Designing a minibinder for GemA/Gp16

The target is a phage protein of the GemA/Gp16 family, from Rufibacter.

Target sequence: MKMRPEQNRRLHFLLIELGLMDYKAELVEQHSATKSTSSKDLTPQEAKALINHLERSKTRQGRDQRPQQRTPEEKMRRKIFAICYTIGWIEGESKTDRAMNRAKIDSFCTRNSYLKKPLNDYTLAELPKLVSQFELIKKHVEQSKTNKEAGQAVRAVLAELGLNK

Starting binder: MSKIEKYLKEATREVFLEQEGEVDEKSVDKFVDFILNSKLFDKIKPLLSDDDFDLIGTAQGLAEYAYNALANGEYEKIDIKPN

Every structure here is computed, and every effect on binding is a model's prediction rather than a measurement.

Problem: How does the starting binder fare with E18->P + F53->L + Q60->V + L62->F? On the target, R9 pairs with the binder's E18 and touches its Q60, while I16 meets its L62. Binder F53 rests against target M3, N8 and K40.

Solution: The candidate ranks far lower, and the model cannot place it reliably. A proline in the first helix and a lost salt bridge are plausible causes, but no swap is tested alone.

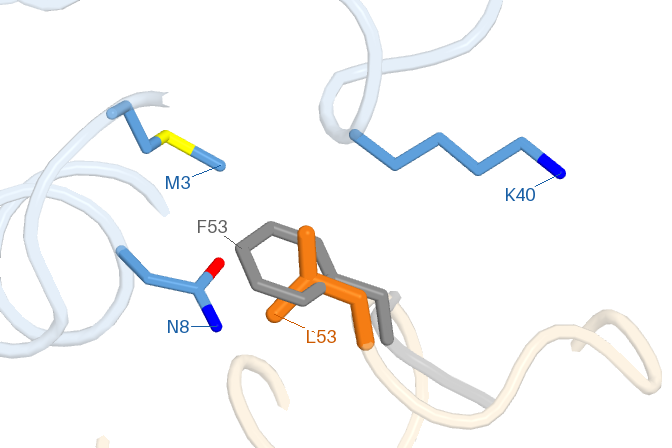
F53->L near target M3, N8 and K40, with the old side chain gray, the new one orange and target residues blue. Here and below, any dashes link polar atoms that lie close in one sampled model; the text counts only contacts that most of the models share.

Problem: What about E18->D + K43->R + L62->R + E64->K? Binder E18 and E64 form salt bridges with target R9, E64 also touches target F13, and L62 meets target I16. Binder K43 has no steady partner.

Solution: Again the ranking falls steeply, with no dependable pose. Positive charges facing the target's arginine and its hydrophobic I16 are probably unwelcome.

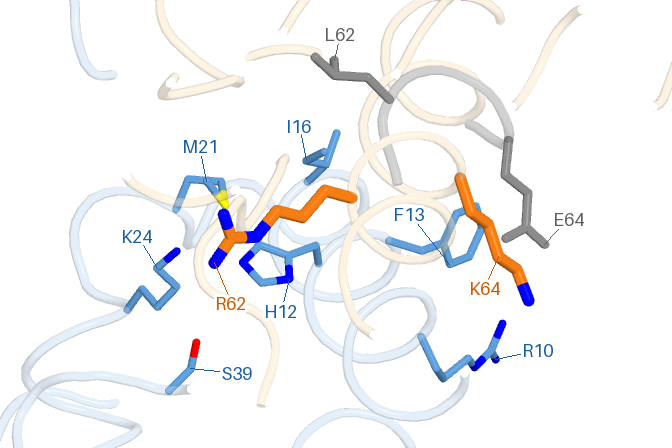
E64->K and L62->R, laid onto the earlier pose near target H12, F13 and I16.

Problem: Binder D51, in a loop, lies against target K40 and forms a salt bridge with it. What does D51->E do?

Solution: The ranking holds about level, so D51 stays. The pose shifts, and the longer glutamate touches K40 without the salt bridge, suggesting that this pairing is dispensable.

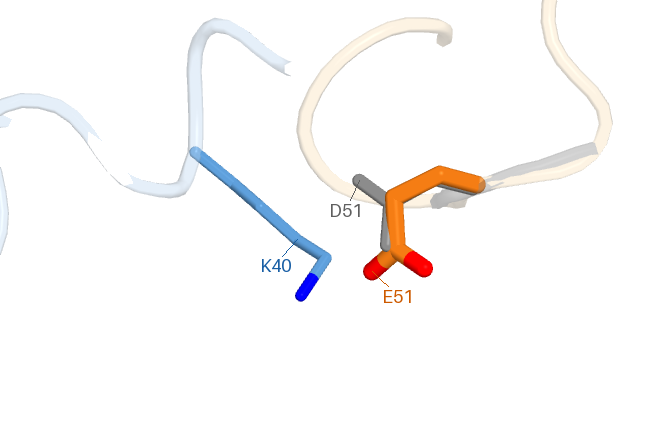
D51->E beside target K40.

Problem: Binder F34, in the second helix, has no steady contact with the target. Does F34->L matter?

Solution: It ranks higher and becomes the template, the best design so far. The pose shifts, but leucine finds no steady partner either, so the contacts leave the gain unexplained.

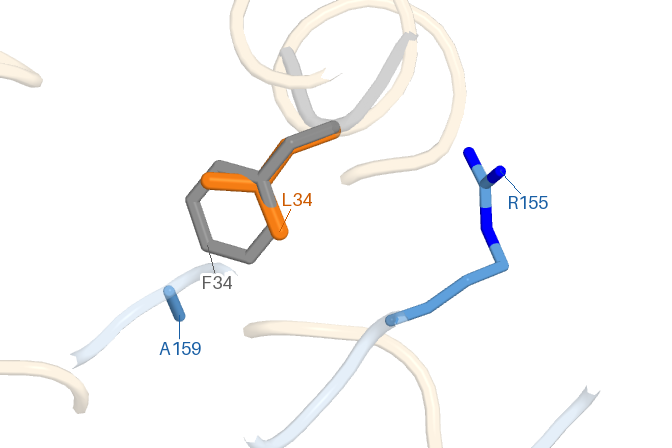
F34->L, shown with target R155 and A159.

Problem: How does the template respond to L34->Q + G57->Q + T58->Q + E64->F? Binder L34 has no steady partner. In the fourth helix, G57 grazes target N8, R9 and H12, T58 grazes target H12, I16, M21 and K24, and E64 meets target R9 and F13.

Solution: This candidate ranks much lower and has no trustworthy pose. Glutamines may crowd the close approach at 57 and 58, and phenylalanine cannot replace the salt bridge to R9.

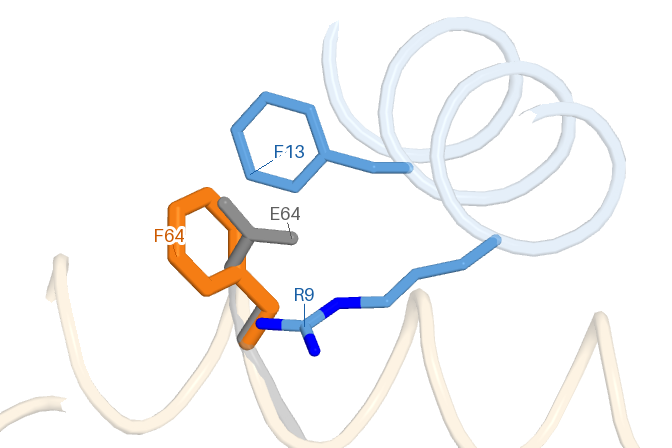
E64->F, laid onto the earlier pose beside target R9 and F13.

Problem: Binder E20, in the first helix, makes no steady target contact. What comes of E20->M?

Solution: It ranks lower. The methionine touches target G151 and R155, and binder E22 gains a salt bridge to R155. These additions, away from the main site, do not explain the drop.

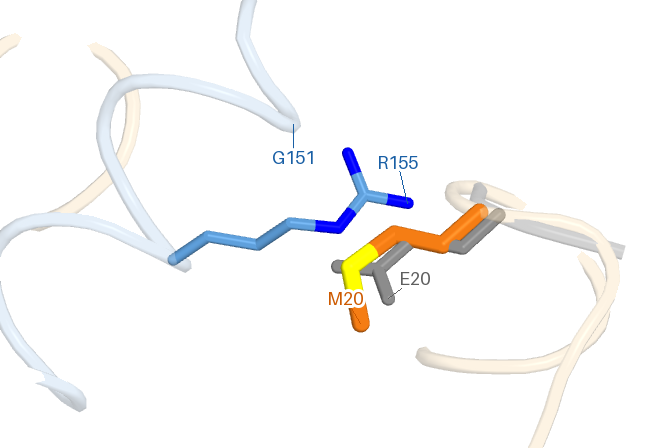
E20->M beside target G151 and R155.

Problem: Where does S27->T + F53->D + E74->D + E76->D land? Of these binder residues, only F53 steadily touches the target, lying against M3, N8 and K40 with a backbone hydrogen bond to N8.

Solution: Lower than the template. In a shifted pose, D53 keeps the backbone bond and pairs with target K2, while binder D54 pairs with target K24 and binder D51 stops packing against target K40. The new salt bridges may be poor compensation for the aromatic ring.

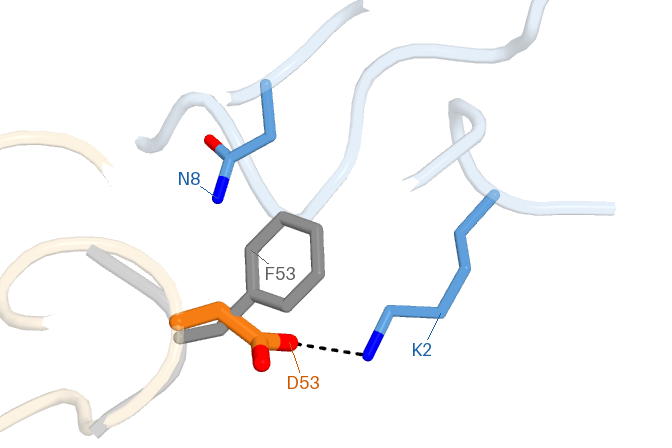
F53->D near target K2 and N8.

Problem: What happens with D24->N + S27->T + D33->E + I44->Y? Binder I44, in the third helix, sits against target M21, and the others have no steady partners.

Solution: The candidate ranks lower. The pose shifts, Y44 touches target I16 as well as M21, and binder E33 brushes target L163. Tyrosine may be too bulky here, though the other swaps could share the blame.

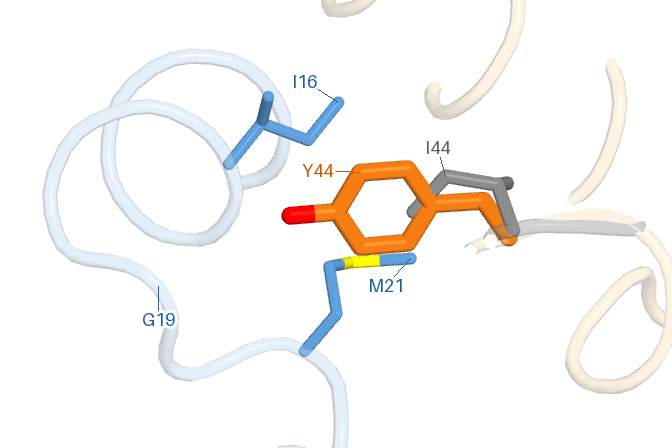
I44->Y near target I16, G19 and M21.

Problem: How about I44->L + D54->S + Q60->Y + E64->Y? Binder I44 meets target M21, D54 hydrogen-bonds to target S39, Q60 lies along target R9, and E64 engages target R9 and F13.

Solution: The result ranks far lower. L44 adds target I16, S54 and Y60 keep their partners, and Y64 retains only F13. As the pose shifts, binder L62 leaves I16 and binder D51 loses its salt bridge. Losing a polar partner for R9 may contribute.

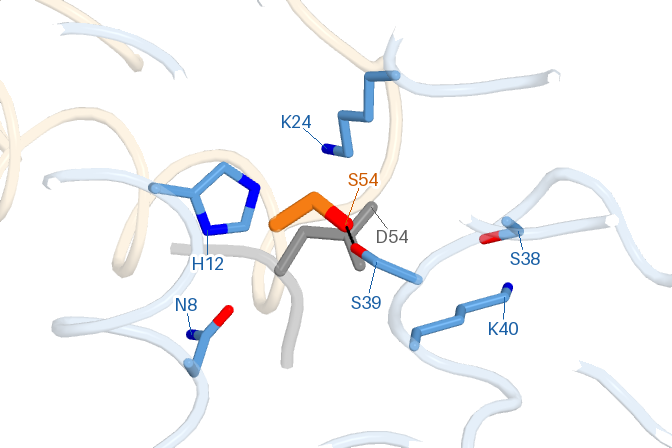
D54->S among target K24, S38, S39 and K40.

Problem: What follows from F16->L + D24->S + F31->H + E64->Q? Only E64 among these binder residues has steady target contacts, a salt bridge to R9 and packing against F13.

Solution: This one ranks higher and takes over as the template, in a different pose. Q64 hydrogen-bonds to R9 and still touches F13, so a neutral polar group seems sufficient. The other swaps make no steady contacts, but the credit cannot be divided.

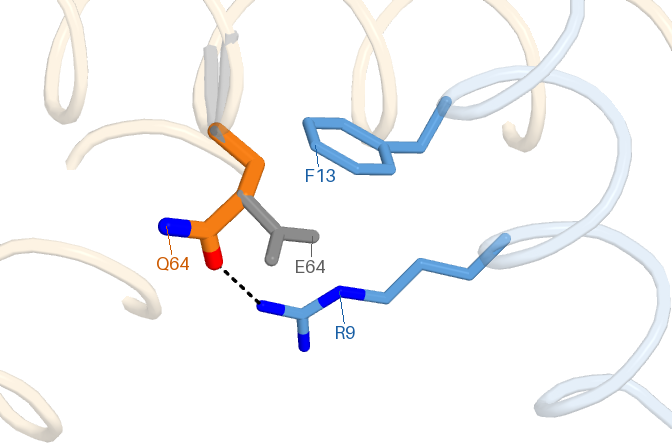
E64->Q beside target R9 and F13.

Problem: What is the effect of E14->V + D54->E + E74->A + E76->K? Binder E14 pairs with target R9, and D54 hydrogen-bonds to target S39. In a loop, binder E74 grazes target R78, while binder E76 sits against the target's like-charged E74.

Solution: The ranking rises, and all four swaps enter the template. E54 keeps the S39 bond, forms a salt bridge with target K24, packs against target S39 and K40, and hydrogen-bonds to the K40 backbone. V14 only brushes R9, and A74 and K76 have no steady partners.

With the shift in pose, binder F53 gains target K2, while binder I44 loses target I16 and binder D51 loses its salt bridge. Glutamate's longer reach and relief of charge repulsion could both help.

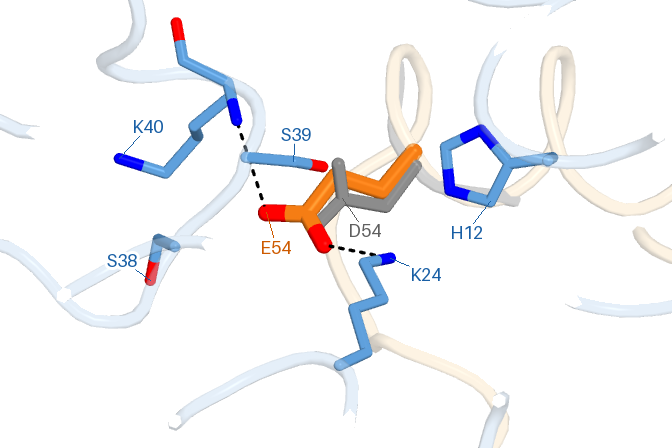
D54->E among target K24, S38, S39 and K40.

Problem: Binder L47, in the third helix, rests on target M21 and D22. How does L47->P compare?

Solution: It ranks lower. Proline makes no steady contact and may disturb the helix. The pose shifts, binder F53 loses target K2, and binder E54 stops packing against target K40 while gaining a hydrogen bond to target S38.

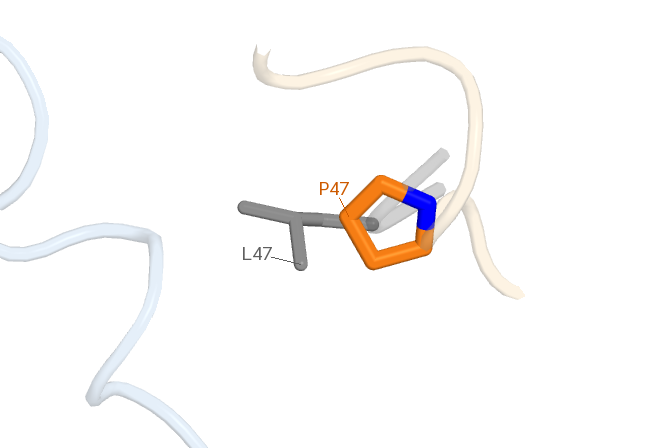
L47->P, with no target residue close enough to draw.

Problem: What does F53->S + T58->F + Y65->L + N68->E bring? Binder F53 covers target K2, M3, N8 and K40, and Y65 covers target F13, I16 and E17. Binder T58 grazes target H12, I16 and M21, and N68 grazes target F13.

Solution: A far lower ranking, with no reliable pose. Removing both aromatic side chains probably costs packing, and phenylalanine may not fit at 58.

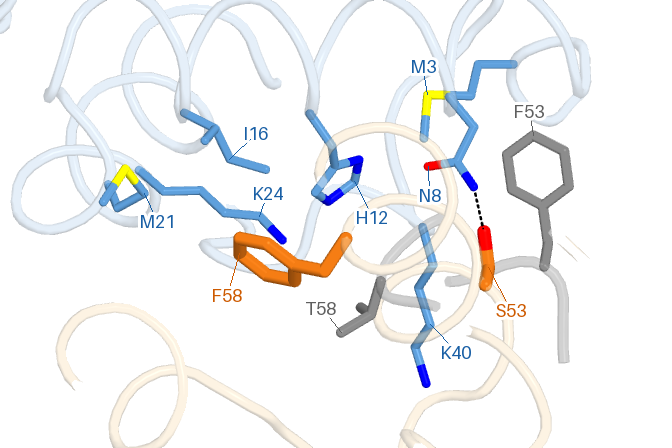
F53->S and T58->F, with target M3, N8, H12, I16, M21, K24 and K40.

Problem: Binder E54 links target K24, S39 and K40. What does E54->N change?

Solution: This single swap ranks far lower. Asparagine hydrogen-bonds to target K24, S38 and S39, but lacks the salt bridge and the K40 contacts. In the shifted pose, binder D51 regains its salt bridge and binder F53 loses target K2. Both charge and length likely matter at 54.

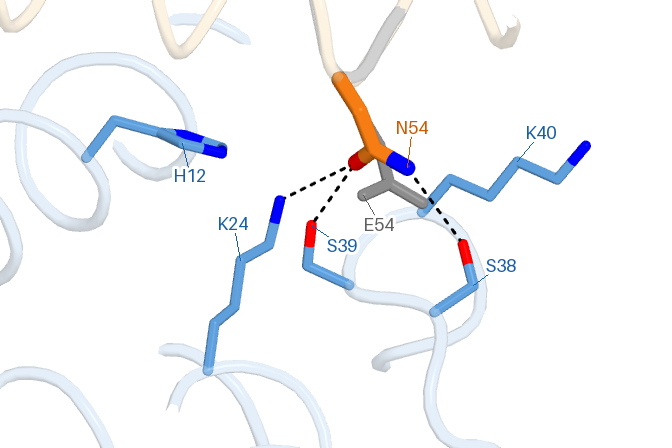
E54->N among target K24, S38, S39 and K40.

Problem: Binder A74 has no steady target contact. What if A74->E restores the original residue?

Solution: The ranking is essentially unchanged, and the template keeps alanine. Glutamate finds no steady partner either, so E74->A probably added little earlier.

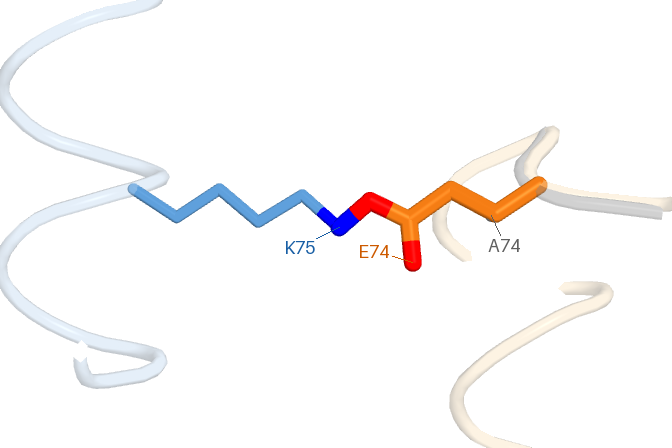
A74->E, shown with target K75.

The best design carries E14->V + F16->L + D24->S + F31->H + F34->L + D54->E + E64->Q + E74->A + E76->K. It ranks far higher than the start, and its predicted interface is confident.

Final binder: MSKIEKYLKEATRVVLLEQEGEVSEKSVDKHVDLILNSKLFDKIKPLLSDDDFELIGTAQGLAQYAYNALANGAYKKIDIKPN

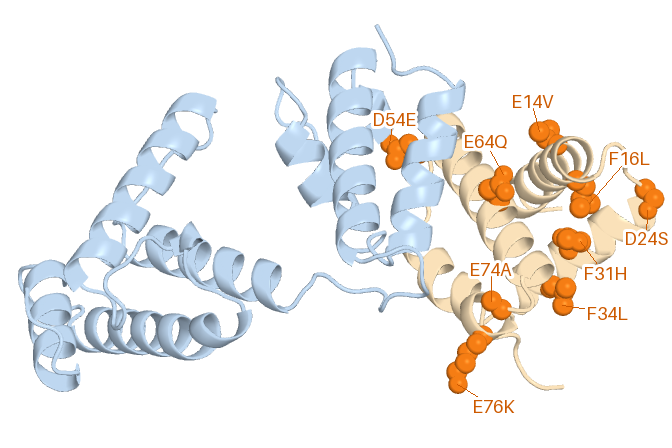
The final complex, target pale blue and binder pale orange, with side chains that differ from the start as orange spheres.

The predictions favor a binder that covers the target's hydrophobic patch with matching side chains: L40 and L62 on target I16, I44 and L47 on target M21, and Y65 across target F13, I16 and E17. At the other end, they favor aromatic F53 against target K2, M3, N8 and K40, next to a long, acidic E54 reaching target K24, S39 and K40. Target R9 appears to suit acidic or neutral polar partners, here binder E18, Q60 and Q64.

Single swaps argue against proline at binder position 47, asparagine at 54 and methionine at 20. Grouped swaps suggest, less firmly, avoiding bulk at 57 and 58, positive charge at 62 and 64, aromatics at 44 and 64, and loss of the rings at 53 and 65. Extra contacts alone do not guarantee stronger predicted binding.